Side-chain requirements of a minibinder against the toxin RelE

The target was the bacterial addiction module toxin RelE: MKRMQTVAETPTFARQVEKLLDEESKQELIEFLAENPLAGDEIPETGGVRKLRFAVPGRGKRGGARVIYYYLDDEIPLYALLIYPKNAKTDLTSDEKKAVRKLVRQLKEERKARK

The starting design was a 66-residue minibinder: MEIKEIIEKIKKEYPNLKSISVKEKISKYLKISAIRFDPEKNTLIDVEFYYNKKTDKLIPILKLLD

Co-folded model of the target and the binder:
Amino acid sequence: MKRMQTVAETPTFARQVEKLLDEESKQELIEFLAENPLAGDEIPETGGVRKLRFAVPGRGKRGGARVIYYYLDDEIPLYALLIYPKNAKTDLTSDEKKAVRKLVRQLKEERKARK
Amino acid sequence: MEIKEIIEKIKKEYPNLKSISVKEKISKYLKISAIRFDPEKNTLIDVEFYYNKKTDKLIPILKLLD
């Protein structure tokens, strides 16, 4: 039995993924992120927030999803932040960007305090 | 691998877990639920895992609250 990195789901991700993926596809995504924390493209100036394209079963390459997640290292969980259809959204909303930056700041402060 | 054997392996990897049970079986995955004590908060917390029967990988899941 191989223990993988913990994946934490934000409430937003949990609601979005339930609307977009069936349970098996969600488990495949979570496993993929746990195995490949560096696979997504780092979003500049976010301190580790990444975006990844995940293929949604039955939609082919046109129907993929964007997954936004935060990975710093193996000492804290990988944070699944957002998921949405590739074609439904070009950018994060201002509220989503603010929430993501706030979470990253809090996680970095908590990790620094835990010497 | 049988469910009983999977649960015993989880107990060995996470000796502080209680009430380990399979909640769902979906294709190659098991959704597994358990409880552990958090000494920092002096409370019990729910722990969830996805277990891949084909690859023998155990992925701990935390569901953050609003």

The site comprised RelE's N-terminal segment, including the strand from Val7 to Glu9, and a helical face from Glu23 to Glu35. The binder's fourth strand paired with the segment through backbone hydrogen bonds, while its third strand and a loop met the helix. No binder was made or assayed; all structures and binding effects were computed. Each variant carried mutations in the binder and was compared with its parent, the incumbent, or best design so far.

The binder bearing Y51V/K63Y/L65M was predicted to perform like the starting design, which remained the incumbent. Tyr63 still lay against target Glu9 and removed a positive charge near target Lys26, but Val51 largely lost target Met1, and Met65 remained peripheral. Gain and loss may have cancelled.

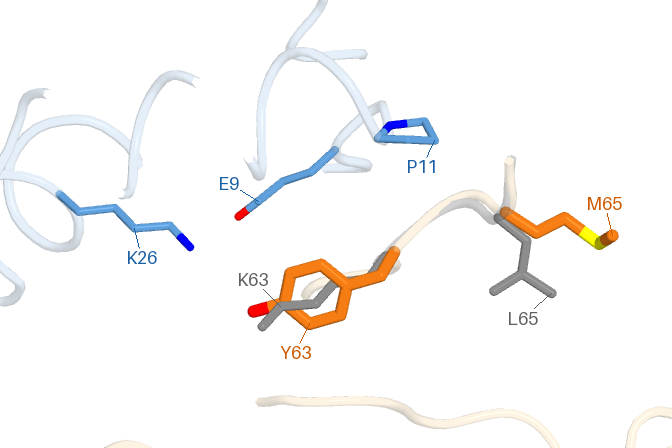
K63Y/L65M near target Glu9, Pro11 and Lys26, with old side chains gray, new ones orange and target residues blue. Here and below, any dashes link polar atoms that lie close in one sampled model; the description keeps to bonds found in a majority of the models.

For the Y51M/D56G/L62A variant, predicted binding strength shrank sharply. No reliable complex emerged. Binder Asp56 had held target Met1, and binder Leu62 had covered target Thr6 and Ala8, so trimming both may have loosened each end of the paired strand.

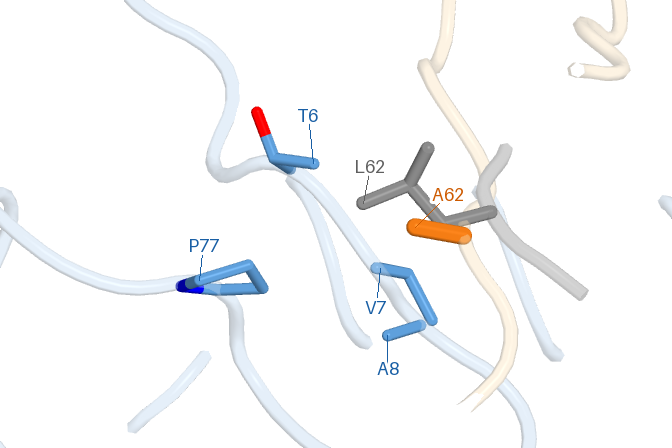
L62A beside target Thr6, Val7, Ala8 and Pro77.

With I6M/L58F, modelled binding went down. Phe58 still touched target Met1 but lost its backbone bond to target Lys2, and binder Asp56 released Met1. Position 6 remained marginal, suggesting that the ring disturbed the pairing.

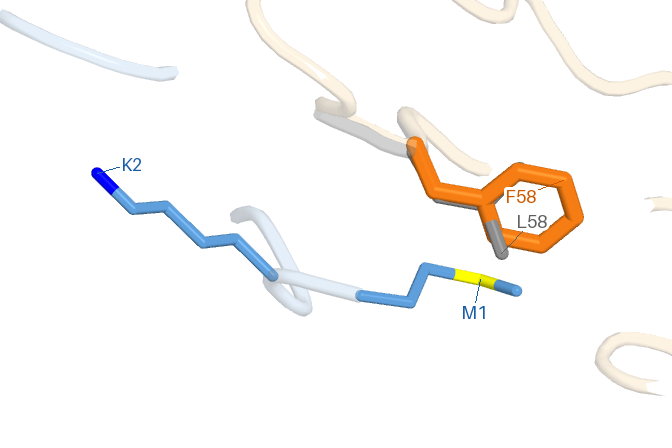
L58F beside target Met1 and Lys2.

The binder bearing Y29L/D56N/L58Y was predicted to fall far short of the incumbent. It could not be placed with confidence. Leucine could not reproduce binder Tyr29's hydrogen bond to target Glu31, and position 58 again carried a ring, but their effects were inseparable.

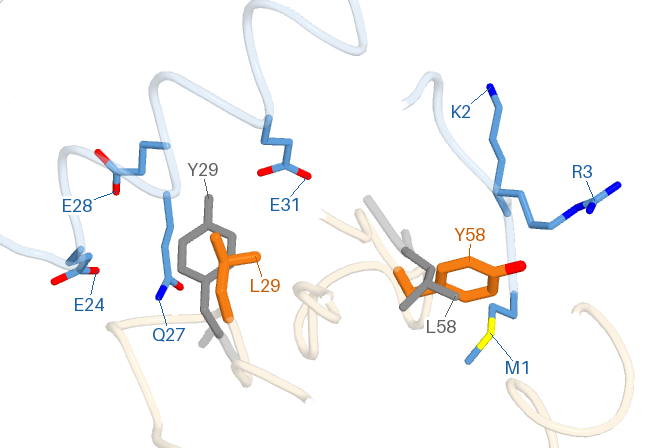
Y29L/L58Y overlaid on the incumbent's pose, near target Met1, Lys2, Gln27 and Glu31.

For the I6M/P60S/L64N variant, computed binding weakened greatly. Ser60 added hydrogen bonds to target Gln5 and Thr6, but Asn64 gave up leucine's packing against target Ala8, Glu9, Thr10 and Tyr79, along with its backbone bond. The new polar contacts apparently could not compensate.

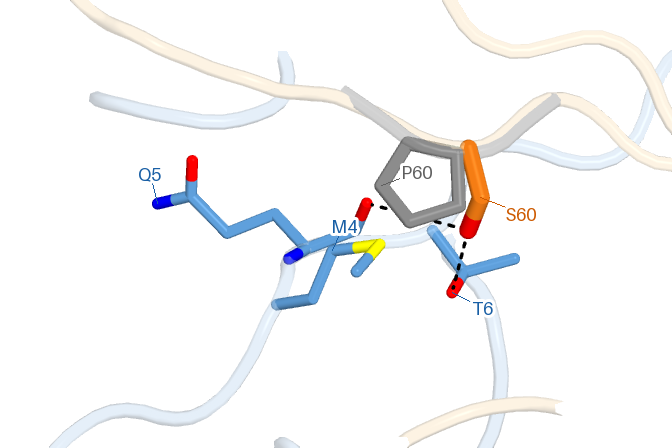
P60S beside target Met4, Gln5 and Thr6.

Predicted binding fell with Y14Q/S27N/D56I. Asn27 preserved the hydrogen bond to target Glu24, whereas Gln14 only grazed target Arg3 and Ile56 lost the bonds to target Met1 and Lys2. A looser hold on RelE's N-terminus was the likely cost.

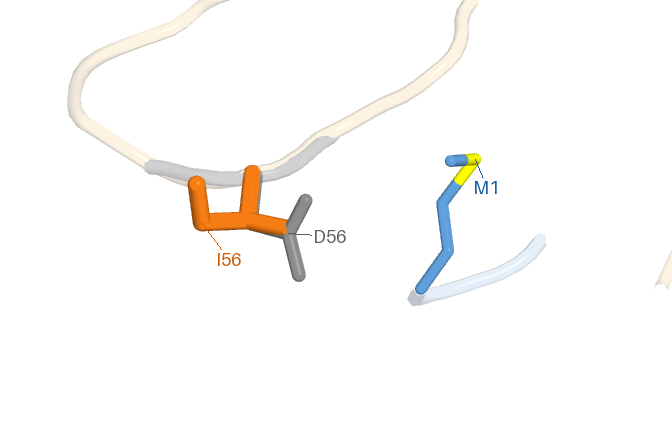
D56I beside target Met1.

The binder bearing E13K/I61M/L64D greatly underperformed the incumbent in the prediction. Its placement was uncertain, but the earlier contacts suggested repulsion: Lys13 replaced the salt-bridge partner of target Arg3, and Asp64 put an acid where leucine had met target Glu9.

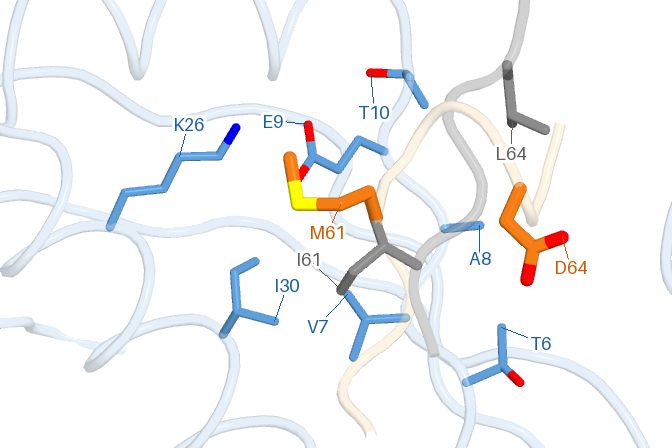
I61M/L64D overlaid on the incumbent's pose, near target Ala8, Glu9, Thr10 and Ile30.

For the Y14Q/N52G/L62F variant, expected binding strength dropped steeply. Phe62 kept the strand pairing and reached target Pro77, but Gln14 lost target Arg3 and Gly52 lost target Glu31. Salt bridges to target Arg3 and Glu23 also disappeared, so the ring could not be singled out.

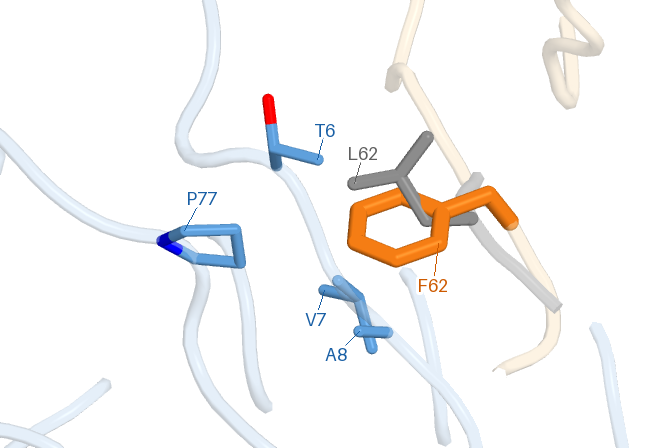
L62F beside target Thr6, Val7, Ala8 and Pro77.

With E13M/K57E, predicted binding went up, and this variant became the incumbent. Met13 traded a salt bridge with target Arg3 for packing against target Met1. Glu57 kept target Met4 and gained Lys2, although it now faced target Glu35 with a like charge. Elsewhere, binder Lys28 formed a salt bridge with target Glu31, and binder Ile61 reached target Ile30. These gains perhaps outweighed the lost ion pairs, though neither mutation was examined alone.

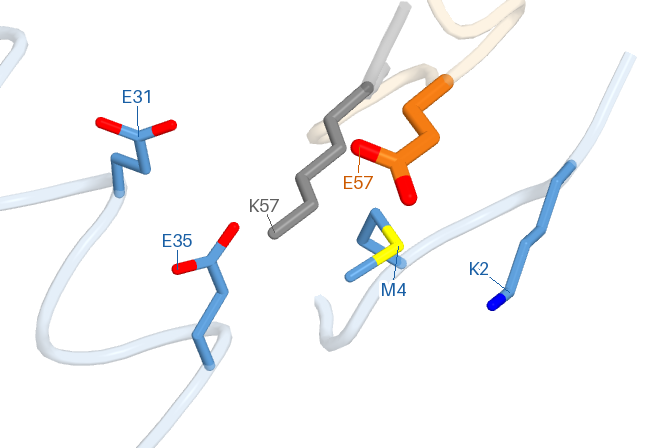
K57E among target Lys2, Met4, Glu31 and Glu35.

The binder bearing Y29F/I59T/D66Q was predicted to underperform the new incumbent. Phe29 lost the hydrogen bond to target Glu31, while Gln66 stayed peripheral. The smaller, more polar Thr59 retained target Met4 but not Glu31 or Ala34, plausibly weakening a nonpolar link between RelE's N-terminal segment and helix.

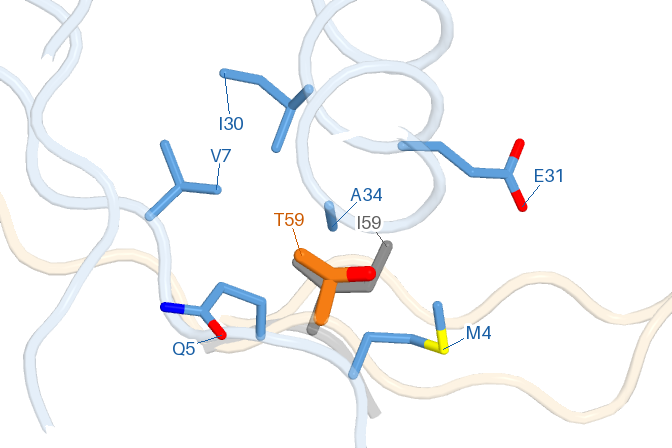
I59T among target Met4, Ile30, Glu31 and Ala34.

For the P60L/K63N/L64N variant, modelled binding strength shrank drastically. No dependable arrangement was found. Binder Pro60 had rested on target Arg3 and Thr6, and the other mutations removed both a salt bridge and leucine packing at target Glu9, probably undermining that end of the interface.

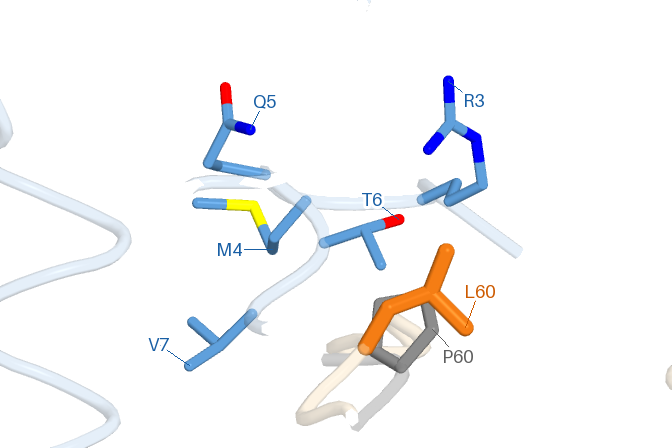
P60L overlaid on the incumbent's pose, along target Arg3 to Val7.

Computed binding went far down with M13I/S27D/L64K. The complex was too uncertain to interpret directly. Asp27 may have repelled target Glu24, and Lys64 brought a charge to where leucine had lain against target Ala8 and Tyr79.

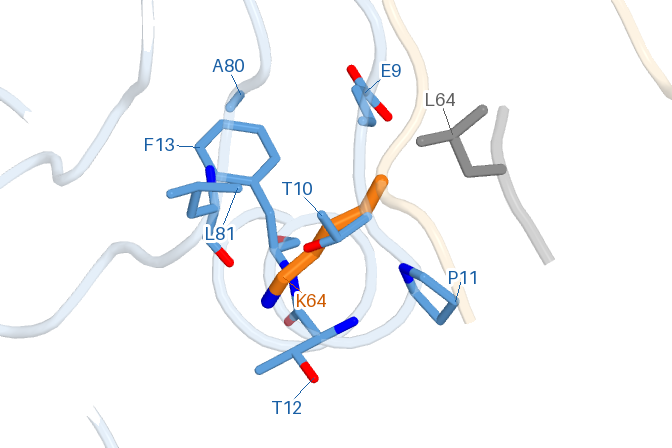
L64K overlaid on the incumbent's pose, near target Glu9, Thr10 and Pro11.

The binder bearing Y51R/L62K/L64R was predicted to trail the incumbent by a wide margin. It too lacked a credible placement. Side chains that had covered target Met1, Thr6, Ala8 and Tyr79 all became charged, and would presumably have been costly to shield from water.

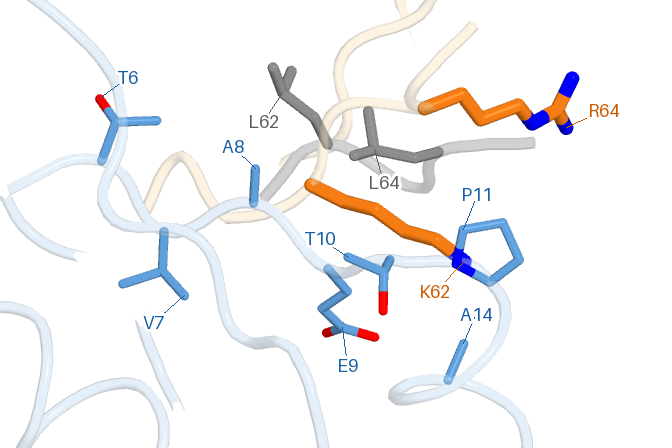
L62K/L64R along target Thr6 to Pro11.

For the I6W/S27M/Y50N variant, predicted binding strength fell severely. No trustworthy geometry resulted. Binder Tyr50 had spanned target Gln27 and Ile30, which asparagine was probably too short to do, although bulky Trp6 might also have disturbed the binder's fold.

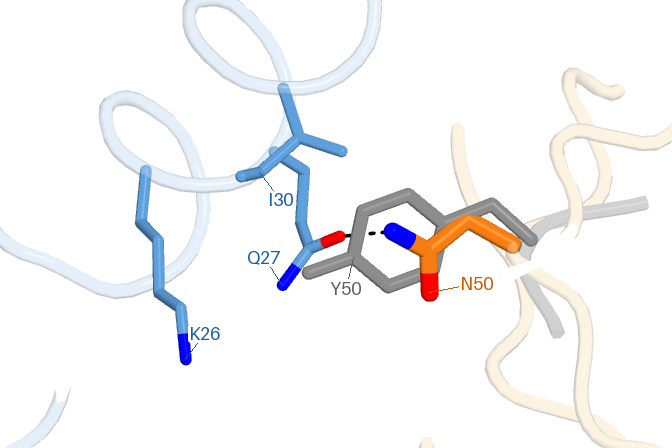
Y50N beside target Lys26, Gln27 and Ile30.

With Y29F/I61V/L65P, modelled binding rose, and all three mutations were carried forward. Phe29 stayed against target Gln27 and Glu31 without the hydrogen bond, and Val61 kept target Glu9 but lost Ile30. Pro65 scarcely met RelE, yet its neighbours gained: Leu64 reached target Thr10, and Asp66 formed a salt bridge with target Arg15. Proline may have steadied the binder's tail. The result also pointed away from Y29F as the cause of the earlier loss with Y29F/I59T/D66Q.

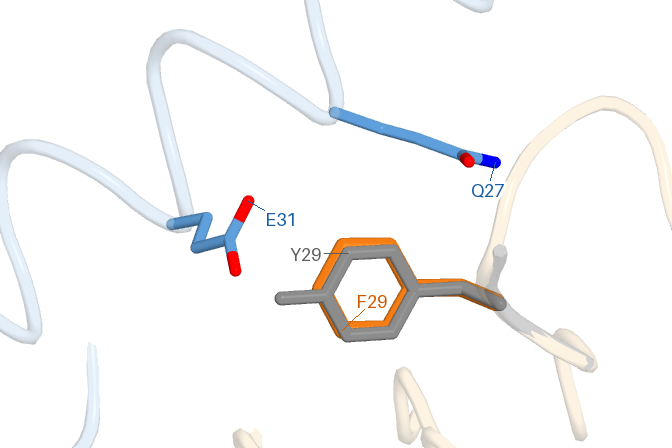
Y29F beside target Gln27 and Glu31.

The binder bearing S33T/P60M/D66Q was predicted to outperform the incumbent and replaced it. Met60 kept target Thr6 and the backbone bond to target Val7, leaving target Arg3, which binder Met13 now contacted. Thr33 made no consistent contact, and Gln66 lost the salt bridge to target Arg15. These contacts did not clearly explain the gain.

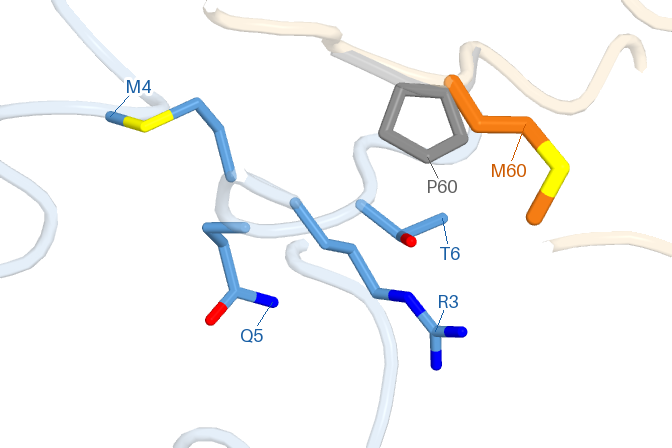
P60M along target Arg3 to Thr6.

For the Y14E/Y51I variant, expected binding strength shrank. Glu14 replaced tyrosine's hydrogen bond to target Arg3 with a salt bridge, and Ile51 still touched target Met1, but binder Ile10 lost Met1. The aromatic rings may have supported packing that the new ion pair could not replace.

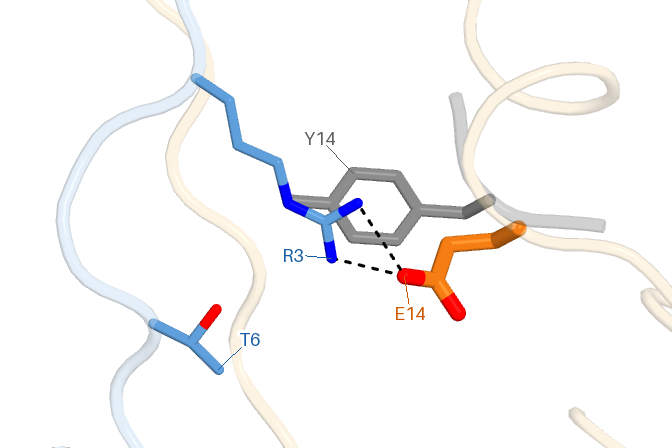
Y14E beside target Arg3 and Thr6.

The best design combined E13M/Y29F/S33T/K57E/P60M/I61V/L65P/D66Q and, with a confidently modelled interface, was predicted to bind far better than the start: MEIKEIIEKIKKMYPNLKSISVKEKISKFLKITAIRFDPEKNTLIDVEFYYNKKTDELIMVLKLPQ

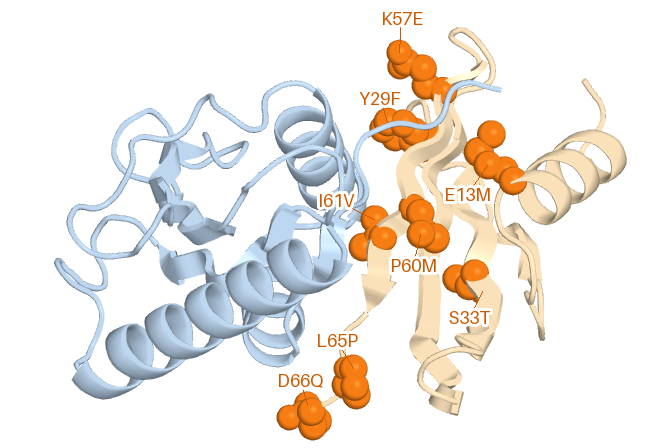
The final complex, with RelE pale blue, the binder pale orange and mutated side chains as orange spheres.

Overall, the predictions favored a binder whose residues 56 to 64 paired with the backbone of RelE from Lys2 to Glu9. On the binder, they favored hydrogen-bonding Asp56, leucine rather than a ring at 58, nonpolar Ile59 reaching the target helix, and leucines at 62 and 64. Every variant altering these positions fared worse, although always with other mutations present. Around that strand, the preferred binder enclosed target Met1 and Arg3 with Ile10, Met13, Tyr14 and Tyr51. It met the target helix with aromatic residues at 29 and 50, and with Lys28 and Lys31 opposite target Glu31 and Glu23. Methionine at 60, valine at 61 and proline at 65 were all accommodated.

The predictions argued most consistently against polar or charged side chains at binder position 64, and more generally against giving up packing for an extra hydrogen bond or salt bridge. Ion pairs with target Arg3, Arg15 and Glu35 could be lost while predicted binding improved, whereas every improved design preserved the strand pairing and its nonpolar cover.